User: The target is pyruvate carboxylase subunit B from Archaeoglobales, possibly a single domain: MPLKDELIDKLGRMFDELVDKNITYERIQWEVDNFVYPYIGSYLAEGKLSKEEGKEIFQFCEMKLKEIKERLKG

The starting antibody Fv is: VH: EVQLQQSGPELVKPGASVKISCKASGYTEIVSIFNWVKQSPEKSLEWIGEMLLVLEMATYNQNFKAKATLTVDQSSSTAYMQLKSLTSEDSAVYYCARTEPDEDEYDTLAMNVWGTGTTVTVSS VL: DIQMTQSPASLSASVGATVTITCRTSENINNKLAWYQQRQGKSPQLLVYAASNLADGVPSRFSGSGSGTQYSLKINSLQSEDVARYYCQHYYSTPLTFGGGTQLEIK

Modelled complex:
Amino acid sequence: MPLKDELIDKLGRMFDELVDKNITYERIQWEVDNFVYPYIGSYLAEGKLSKEEGKEIFQFCEMKLKEIKERLKG
Amino acid sequence: EVQLQQSGPELVKPGASVKISCKASGYTEIVSIFNWVKQSPEKSLEWIGEMLLVLEMATYNQNFKAKATLTVDQSSSTAYMQLKSLTSEDSAVYYCARTEPDEDEYDTLAMNVWGTGTTVTVSS
Amino acid sequence: DIQMTQSPASLSASVGATVTITCRTSENINNKLAWYQQRQGKSPQLLVYAASNLADGVPSRFSGSGSGTQYSLKINSLQSEDVARYYCQHYYSTPLTFGGGTQLEIK
């Protein structure tokens, strides 16, 4: 399995678990910005992920964050 | 509460490799970082690298890129560090330590949980 | 890499005294500074994070202060159980780096 697909799969499970534990949208956004995105950026800089693969991962994360934001507006 | 239990002491010959384990028990945050730290006999501390648990992604101190390999088994909440091509300069106590985001303290990225330590002695 | 200059390397003081350990950094670390205590034969333990916040369970006689490139750990009313080695550490960027440590003893 390509690294990009593995990361998207793991990220999907991460978001599901955070929502299941009732973590706020603002906290989830903070964790993504301060933990997830820096590591993706590091792998892009090292060439372990292509620019296109990084874009797919960032887009996946932003999509999930948007879904969570709308879902948790209650 | 998180506790980090490390594998026992290692006495090894020069040129060998060793794999140290760090098992987390108790509740752990989904988004957390395992750090590895070397403490020399002179008591200096050096950061070896970190592993973002949820993605199994590592970042290394450049001084350790050729020495250490960090891995994790998410299903058992166990982090590993392999040290290769051991010399007497690698004799040290090695710690794992976790950075766990505090739900109420967004700005705390310090190493707030430390493992029990693993002494590695490379025979001369 | 951010250089961490910790002083003094060792100090000795009487029970009840007030002591101060300092940590200078080679660049602004934006208060991303931690202090650790390591008692003989034990793992390090977090004392202070974000320069001035006490970790849970740390006695109020400990306090951290500073900003920019200058930081301090202060121990008021020194107790015999405070005999330990103390380290500053920044977490502003990678690589994370530690100060050289300060060995505290009781006179």
């Amino acid at each position: 399995m390509p690294l990009k697909d593995e990361l998207i799969d793991k990220l999907g499970r991460m978001f599901d678990e955070l929502v299941d534990k009732n973590i706020t949208y603002e906290r989830i956004q903070w964790e993504v910005d301060n933990f997830v995105y820096p590591y993706i950026g590091s792998y892009l800089a090292e060439g372990k992920l292509s620019k296109e693969e990084g874009k797919e991962i960032f887009q996946f994360c932003e999509m999930k964050l948007k879904e969570i934001k709308e879902r948790l507006k209650g | 509460e998180v506790q980090l239990q490390q594998s026992g002491p290692e006495l090894v010959k020069p040129g060998a490799s060793v794999k140290i384990s760090c098992k987390a028990s108790g509740y752990t945050e989904i988004v957390s970082i395992f750090n590895w730290v070397k403490q020399s006999p002179e008591k200096s501390l050096e950061w070896i690298g970190e592993m973002l648990l949820v993605l199994e992604m590592a970042t290394y101190n450049q001084n350790f890129k050729a020495k250490a390999t960090l891995t994790v088994d998410q299903s058992s909440s166990t982090a590993y560090m392999q040290l290769k091509s051991l010399t007497s300069e690698d004799s040290a106590v090695y710690y794992c330590a976790r950075t766990e985001p505090d739900e109420d303290e967004y700005d705390t990225l310090a190493m707030n949980v430390w493992g029990t330590g693993t002494t590695v002695t490379v025979s001369s | 890499d951010i250089q961490m200059t910790q002083s003094p390397a060792s100090l000795s003081a009487s029970v009840g005294a007030t002591v101060t350990i300092t940590c200078r950094t080679s660049e602004n670390i934006n208060n991303k500074l931690a202090w650790y205590q390591q008692r003989q034969g034990k793992s390090p333990q977090l004392l202070v994070y974000a320069a001035s916040n006490l970790a849970d369970g740390v006695p109020s006689r400990f306090s951290g202060s500073g900003s920019g490139t200058q930081y301090s750990l202060k121990i008021n009313s020194l107790q015999s159980e405070d005999v330990a080695r103390y380290y500053c550490q920044h977490y502003y960027s990678t690589p994370l780096t530690f100060g050289g440590g300060t060995q505290l003893e009781i006179k």

Where do they meet?

Expert: The heavy-chain loops cover a helical face where Leu7, Leu11, Met14, Trp30, Phe35 and Tyr39 lie alongside charged residues such as Lys10, Arg27 and Glu31. All structures and binding outcomes here are computed, not measured. H: and L: mark the antibody's heavy and light chains, unprefixed residues are the target's, and numbering is sequential along each chain.

User: H:Ala58 in CDR-H2 makes a backbone hydrogen bond to Tyr43, and H:Glu103 in CDR-H3 grazes Arg27. Would the H:A58V+H:E103D mutant lose grip?

Expert: No, its predicted grip tightens greatly, making it the baseline. Valine keeps the hydrogen bond and aspartate still grazes Arg27, so the contacts don't explain the gain.

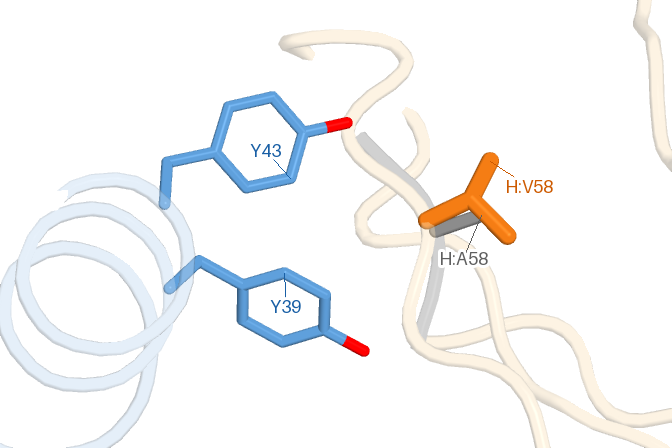
H:A58V beside Tyr39 and Tyr43, with the old side chain gray, the new one orange and target residues blue. Only one of the repeated predictions is pictured each time, with dashes for its possible hydrogen bonds; the text counts only contacts that most of the models share.

User: In CDR-H2, H:Leu55 rests against Lys10 and Leu11, while H:Glu56 forms a salt bridge with Lys10. How does H:L55G+H:E56S look for binding?

Expert: Poor; predicted binding deteriorates sharply, and no reliable pose emerges. Removing both a nonpolar side chain and a charge probably weakens the hold around Lys10.

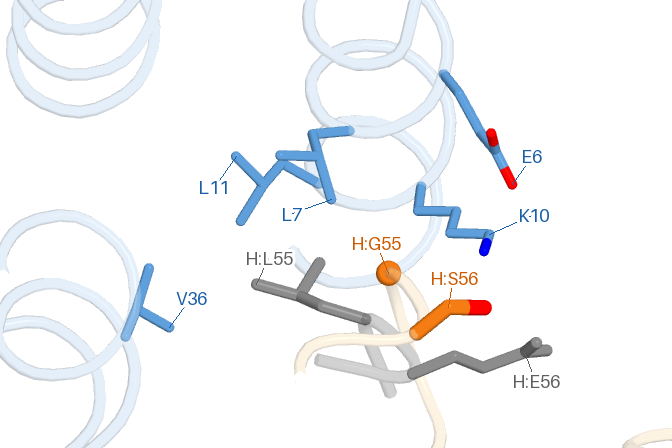
H:L55G+H:E56S laid onto the earlier pose, near Leu7, Lys10 and Leu11.

User: H:Val54, in the same loop, touches Met14. Should we expect H:V54L to improve the binder?

Expert: No, expect a steep decline. The mutant's placement is uncertain, but leucine may be too long for the space against Met14.

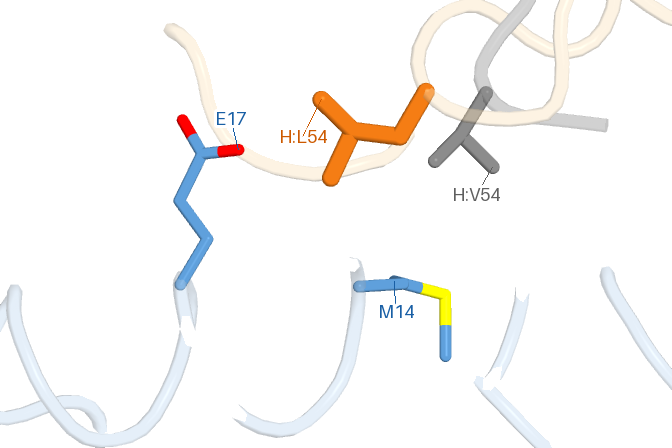
H:V54L beside Met14 and Glu17.

User: Nearby, H:Met57 contacts Leu7, Tyr39, Ile40 and Tyr43. So if I introduce H:M57L, does binding go down?

Expert: No, it is predicted to hold steady, and the baseline keeps methionine. Leucine loses Ile40 but retains the other partners, apparently enough nonpolar contact.

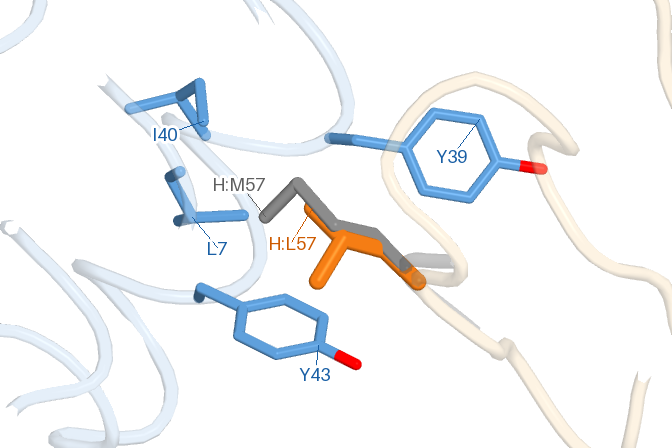
H:M57L among Leu7, Tyr39, Ile40 and Tyr43.

User: H:Leu52 in CDR-H2 lies against Phe35 and Tyr39. In CDR-H3, H:Pro101 touches Arg27, Trp30 and Phe35, and H:Asp102 has a backbone hydrogen bond to Arg27. Would H:L52F+H:P101T+H:D102N lose grip?

Expert: Yes, its modelled grip loosens greatly. Phenylalanine touches Phe35, Val36 and Tyr39, and threonine hydrogen-bonds to Arg27 and Glu31, but asparagine only brushes Arg27. Crowding, lost proline rigidity or the lost aspartate interaction could outweigh the new bonds.

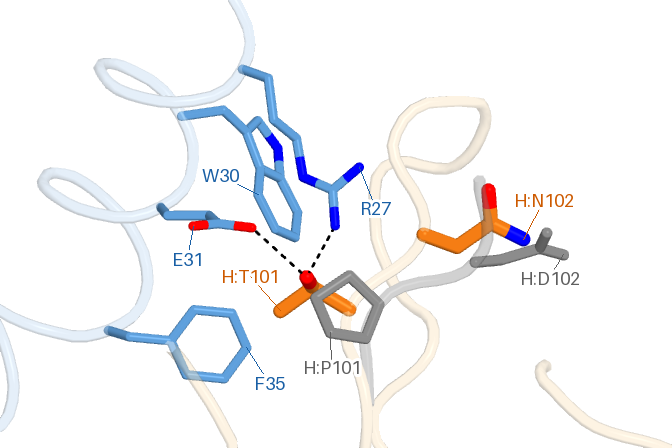
H:P101T+H:D102N near Arg27, Trp30, Glu31 and Phe35.

User: Back to H:Leu55, against Lys10 and Leu11: how does H:L55F look?

Expert: Poor; computed binding falls steeply, with no dependable pose. Phenylalanine is nonpolar too, which suggests that size and shape matter here.

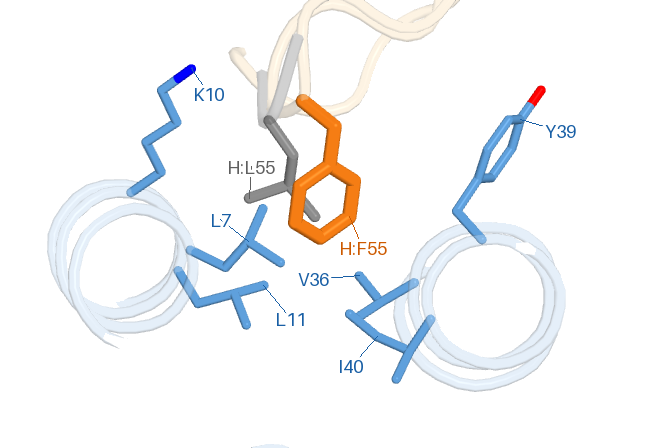
H:L55F near Leu7, Lys10, Leu11 and Tyr39.

User: With H:Leu52 lying on Phe35 and Tyr39, should we expect improvement from H:L52S?

Expert: No, expect a large decline. The complex cannot be modelled confidently, but a small polar serine would probably cover those aromatic rings poorly.

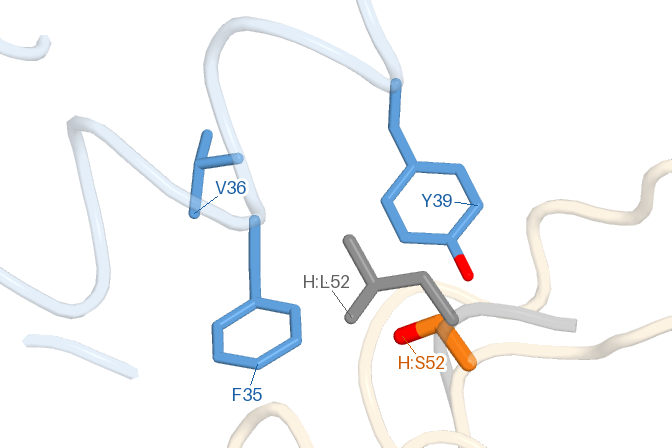
H:L52S beside Phe35, Val36 and Tyr39.

User: H:Asp103 only grazes Arg27. If I introduce H:D103S, does binding go down?

Expert: Yes, predicted binding drops, although serine gains a backbone hydrogen bond to Arg27. The contacts don't account for this loss.

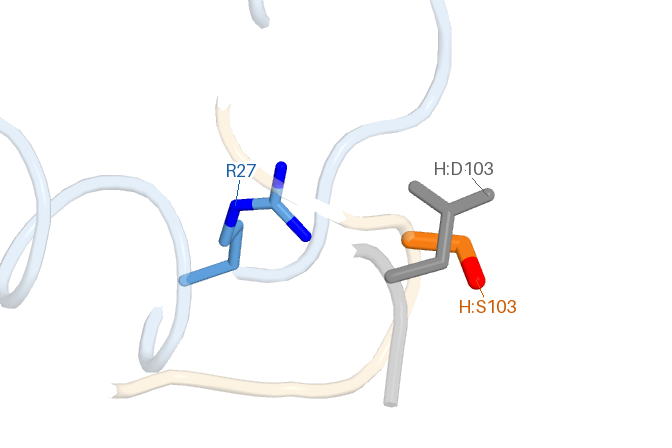
H:D103S beside Arg27.

User: H:Val31 in CDR-H1 contacts Met14, Glu31 and Phe35. In CDR-H3, H:Asp103 grazes Arg27 and H:Ala110 has no steady partner. Would H:V31I+H:D103Y+H:A110S lose grip?

Expert: No, its predicted grip stays about the same, so the baseline stands. Isoleucine keeps valine's partners, tyrosine lies against Arg27 and Glu31, and serine stays unengaged. H:Glu29 also no longer sits near the like-charged Glu31. These changes may be individually minor or may cancel.

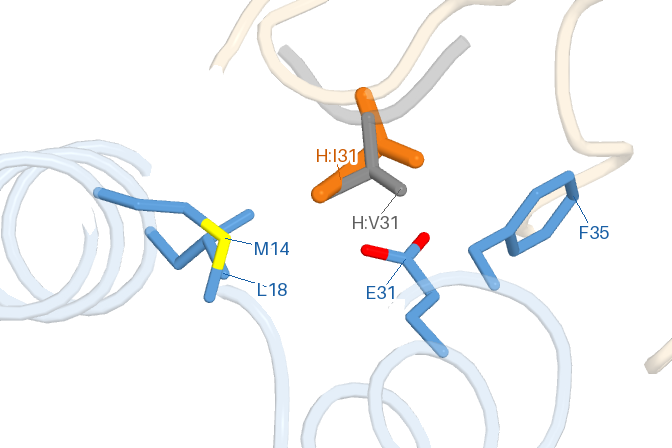
H:V31I among Met14, Leu18, Glu31 and Phe35.

User: Returning to H:Leu52 on Phe35 and Tyr39, how does H:L52V look?

Expert: Poor; modelled binding deteriorates badly, leaving no trustworthy pose. Valine is shorter and branches earlier, so this spot seems to need leucine's shape as well as its hydrophobicity.

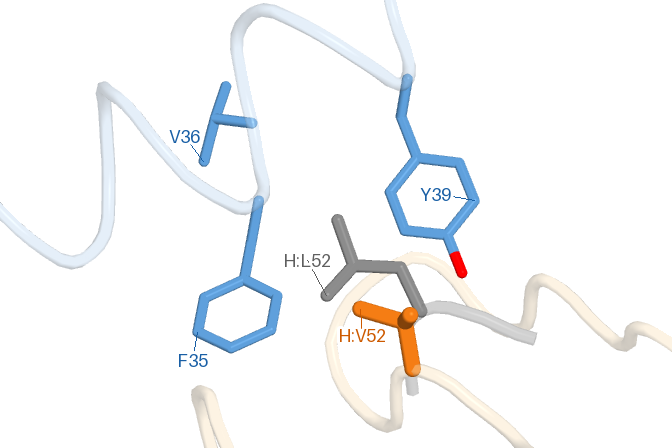
H:L52V beside Phe35, Val36 and Tyr39.

User: H:Ile33 in CDR-H1 leans on Tyr39. Should we expect H:I33F to help?

Expert: No, expect much weaker binding, without a convincing pose. There may be no room for another ring beside Tyr39.

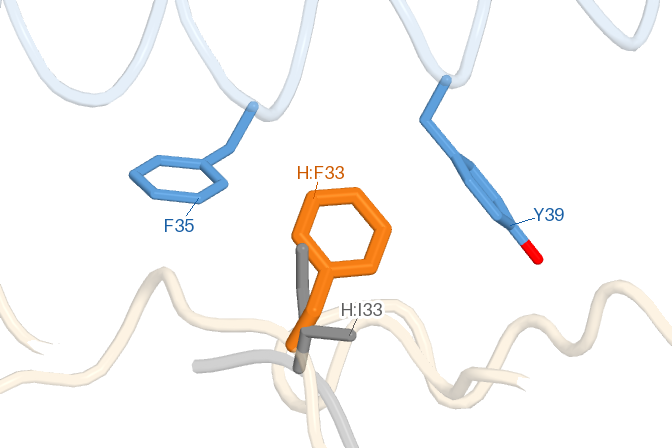
H:I33F beside Phe35 and Tyr39.

User: Its neighbor H:Ser32 just brushes Phe35. If I introduce H:S32D, does binding go down?

Expert: Yes, it is predicted to drop. Aspartate finds no steady partner, and although H:Glu29 no longer approaches Glu31, a charge near nonpolar Phe35 may be costly.

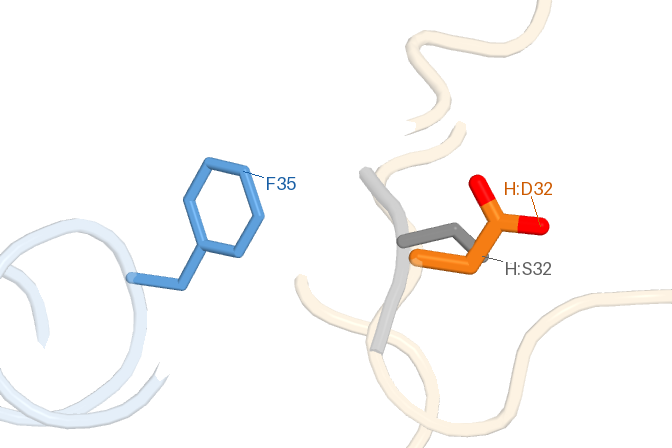
H:S32D near Phe35.

User: H:Ile30 in CDR-H1 contacts Glu17, Leu18 and Lys21, while H:Tyr106 in CDR-H3 lies against Arg27 and Trp30. Would H:I30N+H:Y106V lose grip?

Expert: Yes, its computed grip loosens severely, and its placement is unresolved. Making one side chain polar and shrinking the other may weaken packing on both patches.

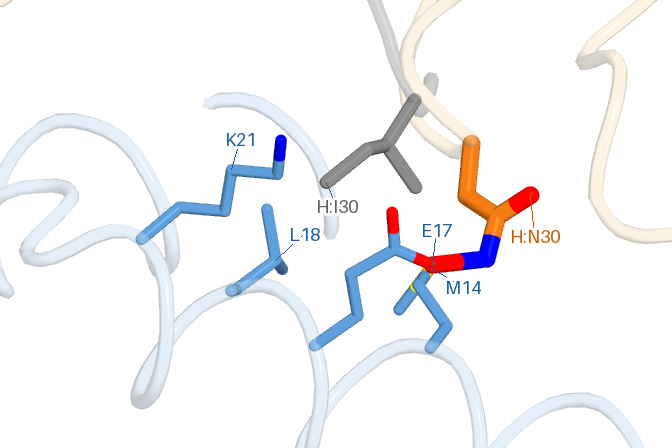
H:I30N near Met14, Glu17, Leu18 and Lys21.

User: H:Glu105 in CDR-H3 hardly reaches Arg27. How does H:E105S look?

Expert: Promising: predicted binding improves, and this becomes the baseline. Serine makes a backbone hydrogen bond to Arg27, perhaps because a smaller side chain lets the loop settle closer.

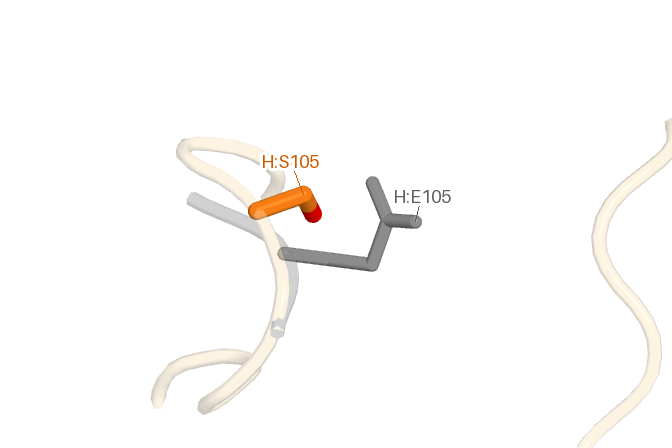
H:E105S, with no target residue close enough to be drawn.

User: H:Val54 touches Met14, H:Asp102 has its backbone bond to Arg27, and H:Tyr106 meets Arg27 and Trp30. Should we expect improvement from H:V54T+H:D102E+H:Y106F?

Expert: No, expect a large decline, with no reliable structure to inspect. Added polarity against Met14, a longer acid or the missing tyrosine hydroxyl could each contribute.

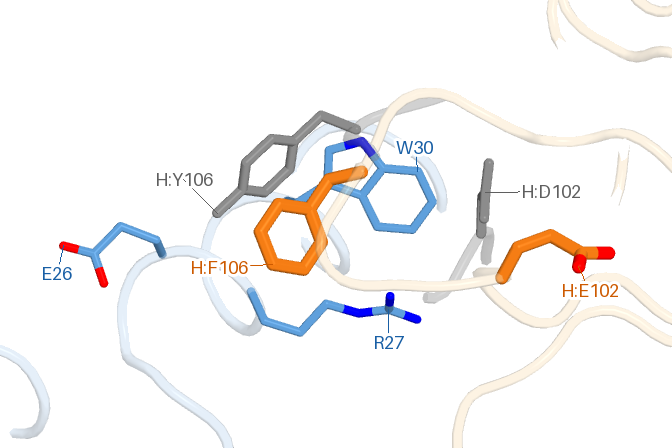
H:D102E+H:Y106F near Glu26, Arg27 and Trp30.

User: H:Thr108 in CDR-H3 sits against Trp30 and Phe35. So if I introduce H:T108V, does binding go down?

Expert: No, modelled binding holds steady, and the baseline is unchanged. The similarly shaped valine touches the same rings, suggesting that the hydroxyl is dispensable.

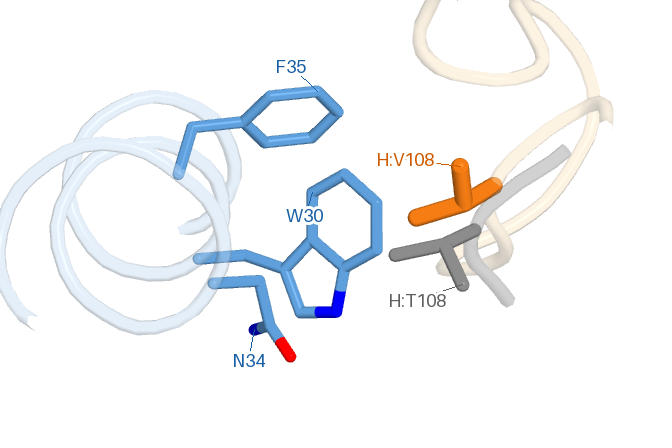
H:T108V beside Trp30, Asn34 and Phe35.

User: Given that H:Tyr106 rests on Arg27 and Trp30, would H:Y106V alone lose grip?

Expert: Yes, its predicted grip loosens greatly. Valine keeps Trp30 but loses Arg27. Elsewhere, H:Leu52 loses Val36 and H:Thr108 loses Phe35, which H:Leu109 picks up. Tyrosine's reach probably helps seat the wider interface.

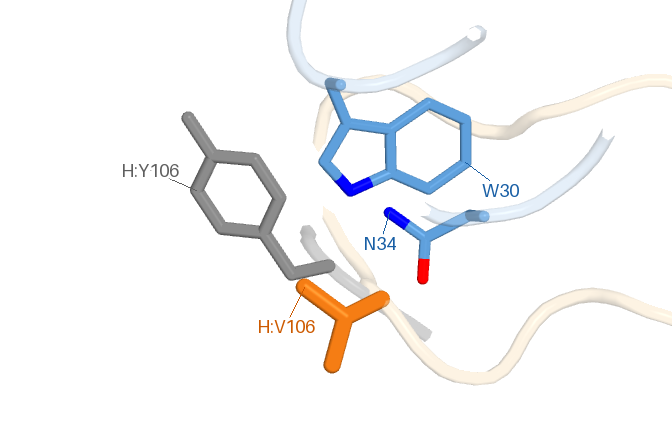
H:Y106V near Trp30 and Asn34, with the old binder laid onto the new pose.

User: In CDR-H1, H:Glu29 sits near the like-charged Glu31 and H:Phe34 has no steady target contact. H:Thr108 touches Trp30 and Phe35. How does H:E29Q+H:F34M+H:T108V look?

Expert: Promising: computed binding improves, giving a new baseline. Glutamine brushes Arg27 and Glu31, methionine stays unengaged, and valine keeps both rings. H:T108V alone changes little, which points toward the CDR-H1 mutations or the combination. Relieved repulsion is plausible, but other mutants lose that same charge pairing without improving.

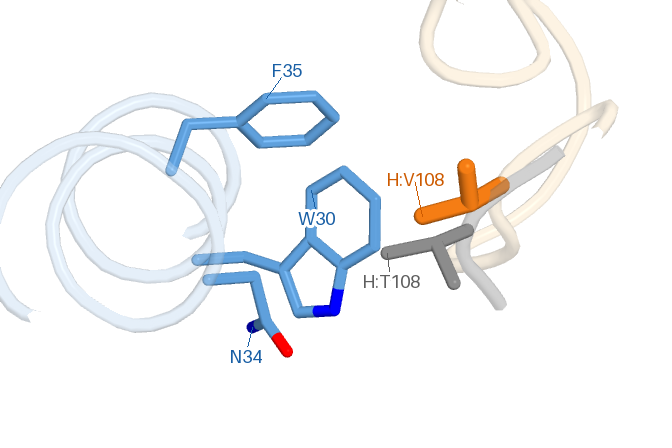
H:T108V in the triple mutant, beside Trp30, Asn34 and Phe35.

User: Which design is best overall?

Expert: The one carrying H:E29Q+H:F34M+H:A58V+H:E103D+H:E105S+H:T108V. It is predicted to bind far better than the start, with a confidently modelled interface. Its sequence is: VH: EVQLQQSGPELVKPGASVKISCKASGYTQIVSIMNWVKQSPEKSLEWIGEMLLVLEMVTYNQNFKAKATLTVDQSSSTAYMQLKSLTSEDSAVYYCARTEPDDDSYDVLAMNVWGTGTTVTVSS VL: DIQMTQSPASLSASVGATVTITCRTSENINNKLAWYQQRQGKSPQLLVYAASNLADGVPSRFSGSGSGTQYSLKINSLQSEDVARYYCQHYYSTPLTFGGGTQLEIK

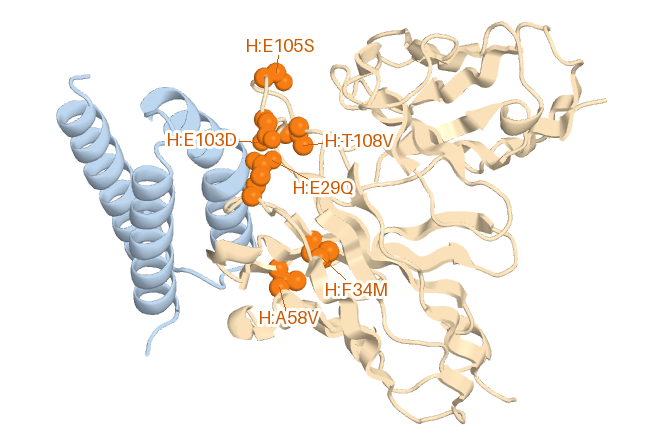
The whole final complex, with the target pale blue, the binder pale orange and side chains that differ from the start as orange spheres.

User: What does this target want from a binder?

Expert: The predictions favor closely fitted aliphatic side chains: H:Leu52 and H:Ile33 on Phe35 and Tyr39, H:Val54 on Met14, and H:Leu55 on Lys10 and Leu11. H:Ile30, H:Val31 and H:Pro101 extend that packing, while H:Met57 tolerates leucine and position H:108 takes threonine or valine.

Around Arg27, they favor H:Tyr106 reaching across to Trp30, a small H:Ser105, and aspartate over serine at H:103. The best design also keeps hydrogen bonds from H:Asp102 to Arg27, H:Glu50 to Tyr39 and H:Val58 to Tyr43, plus the salt bridge from H:Glu56 to Lys10, though none is tested in isolation.

They argue against phenylalanine at H:33 or H:55, a longer side chain at H:54, shrinking H:Leu52 or H:Tyr106, and aspartate at H:32. An added hydrogen bond alone is no assurance of better predicted binding.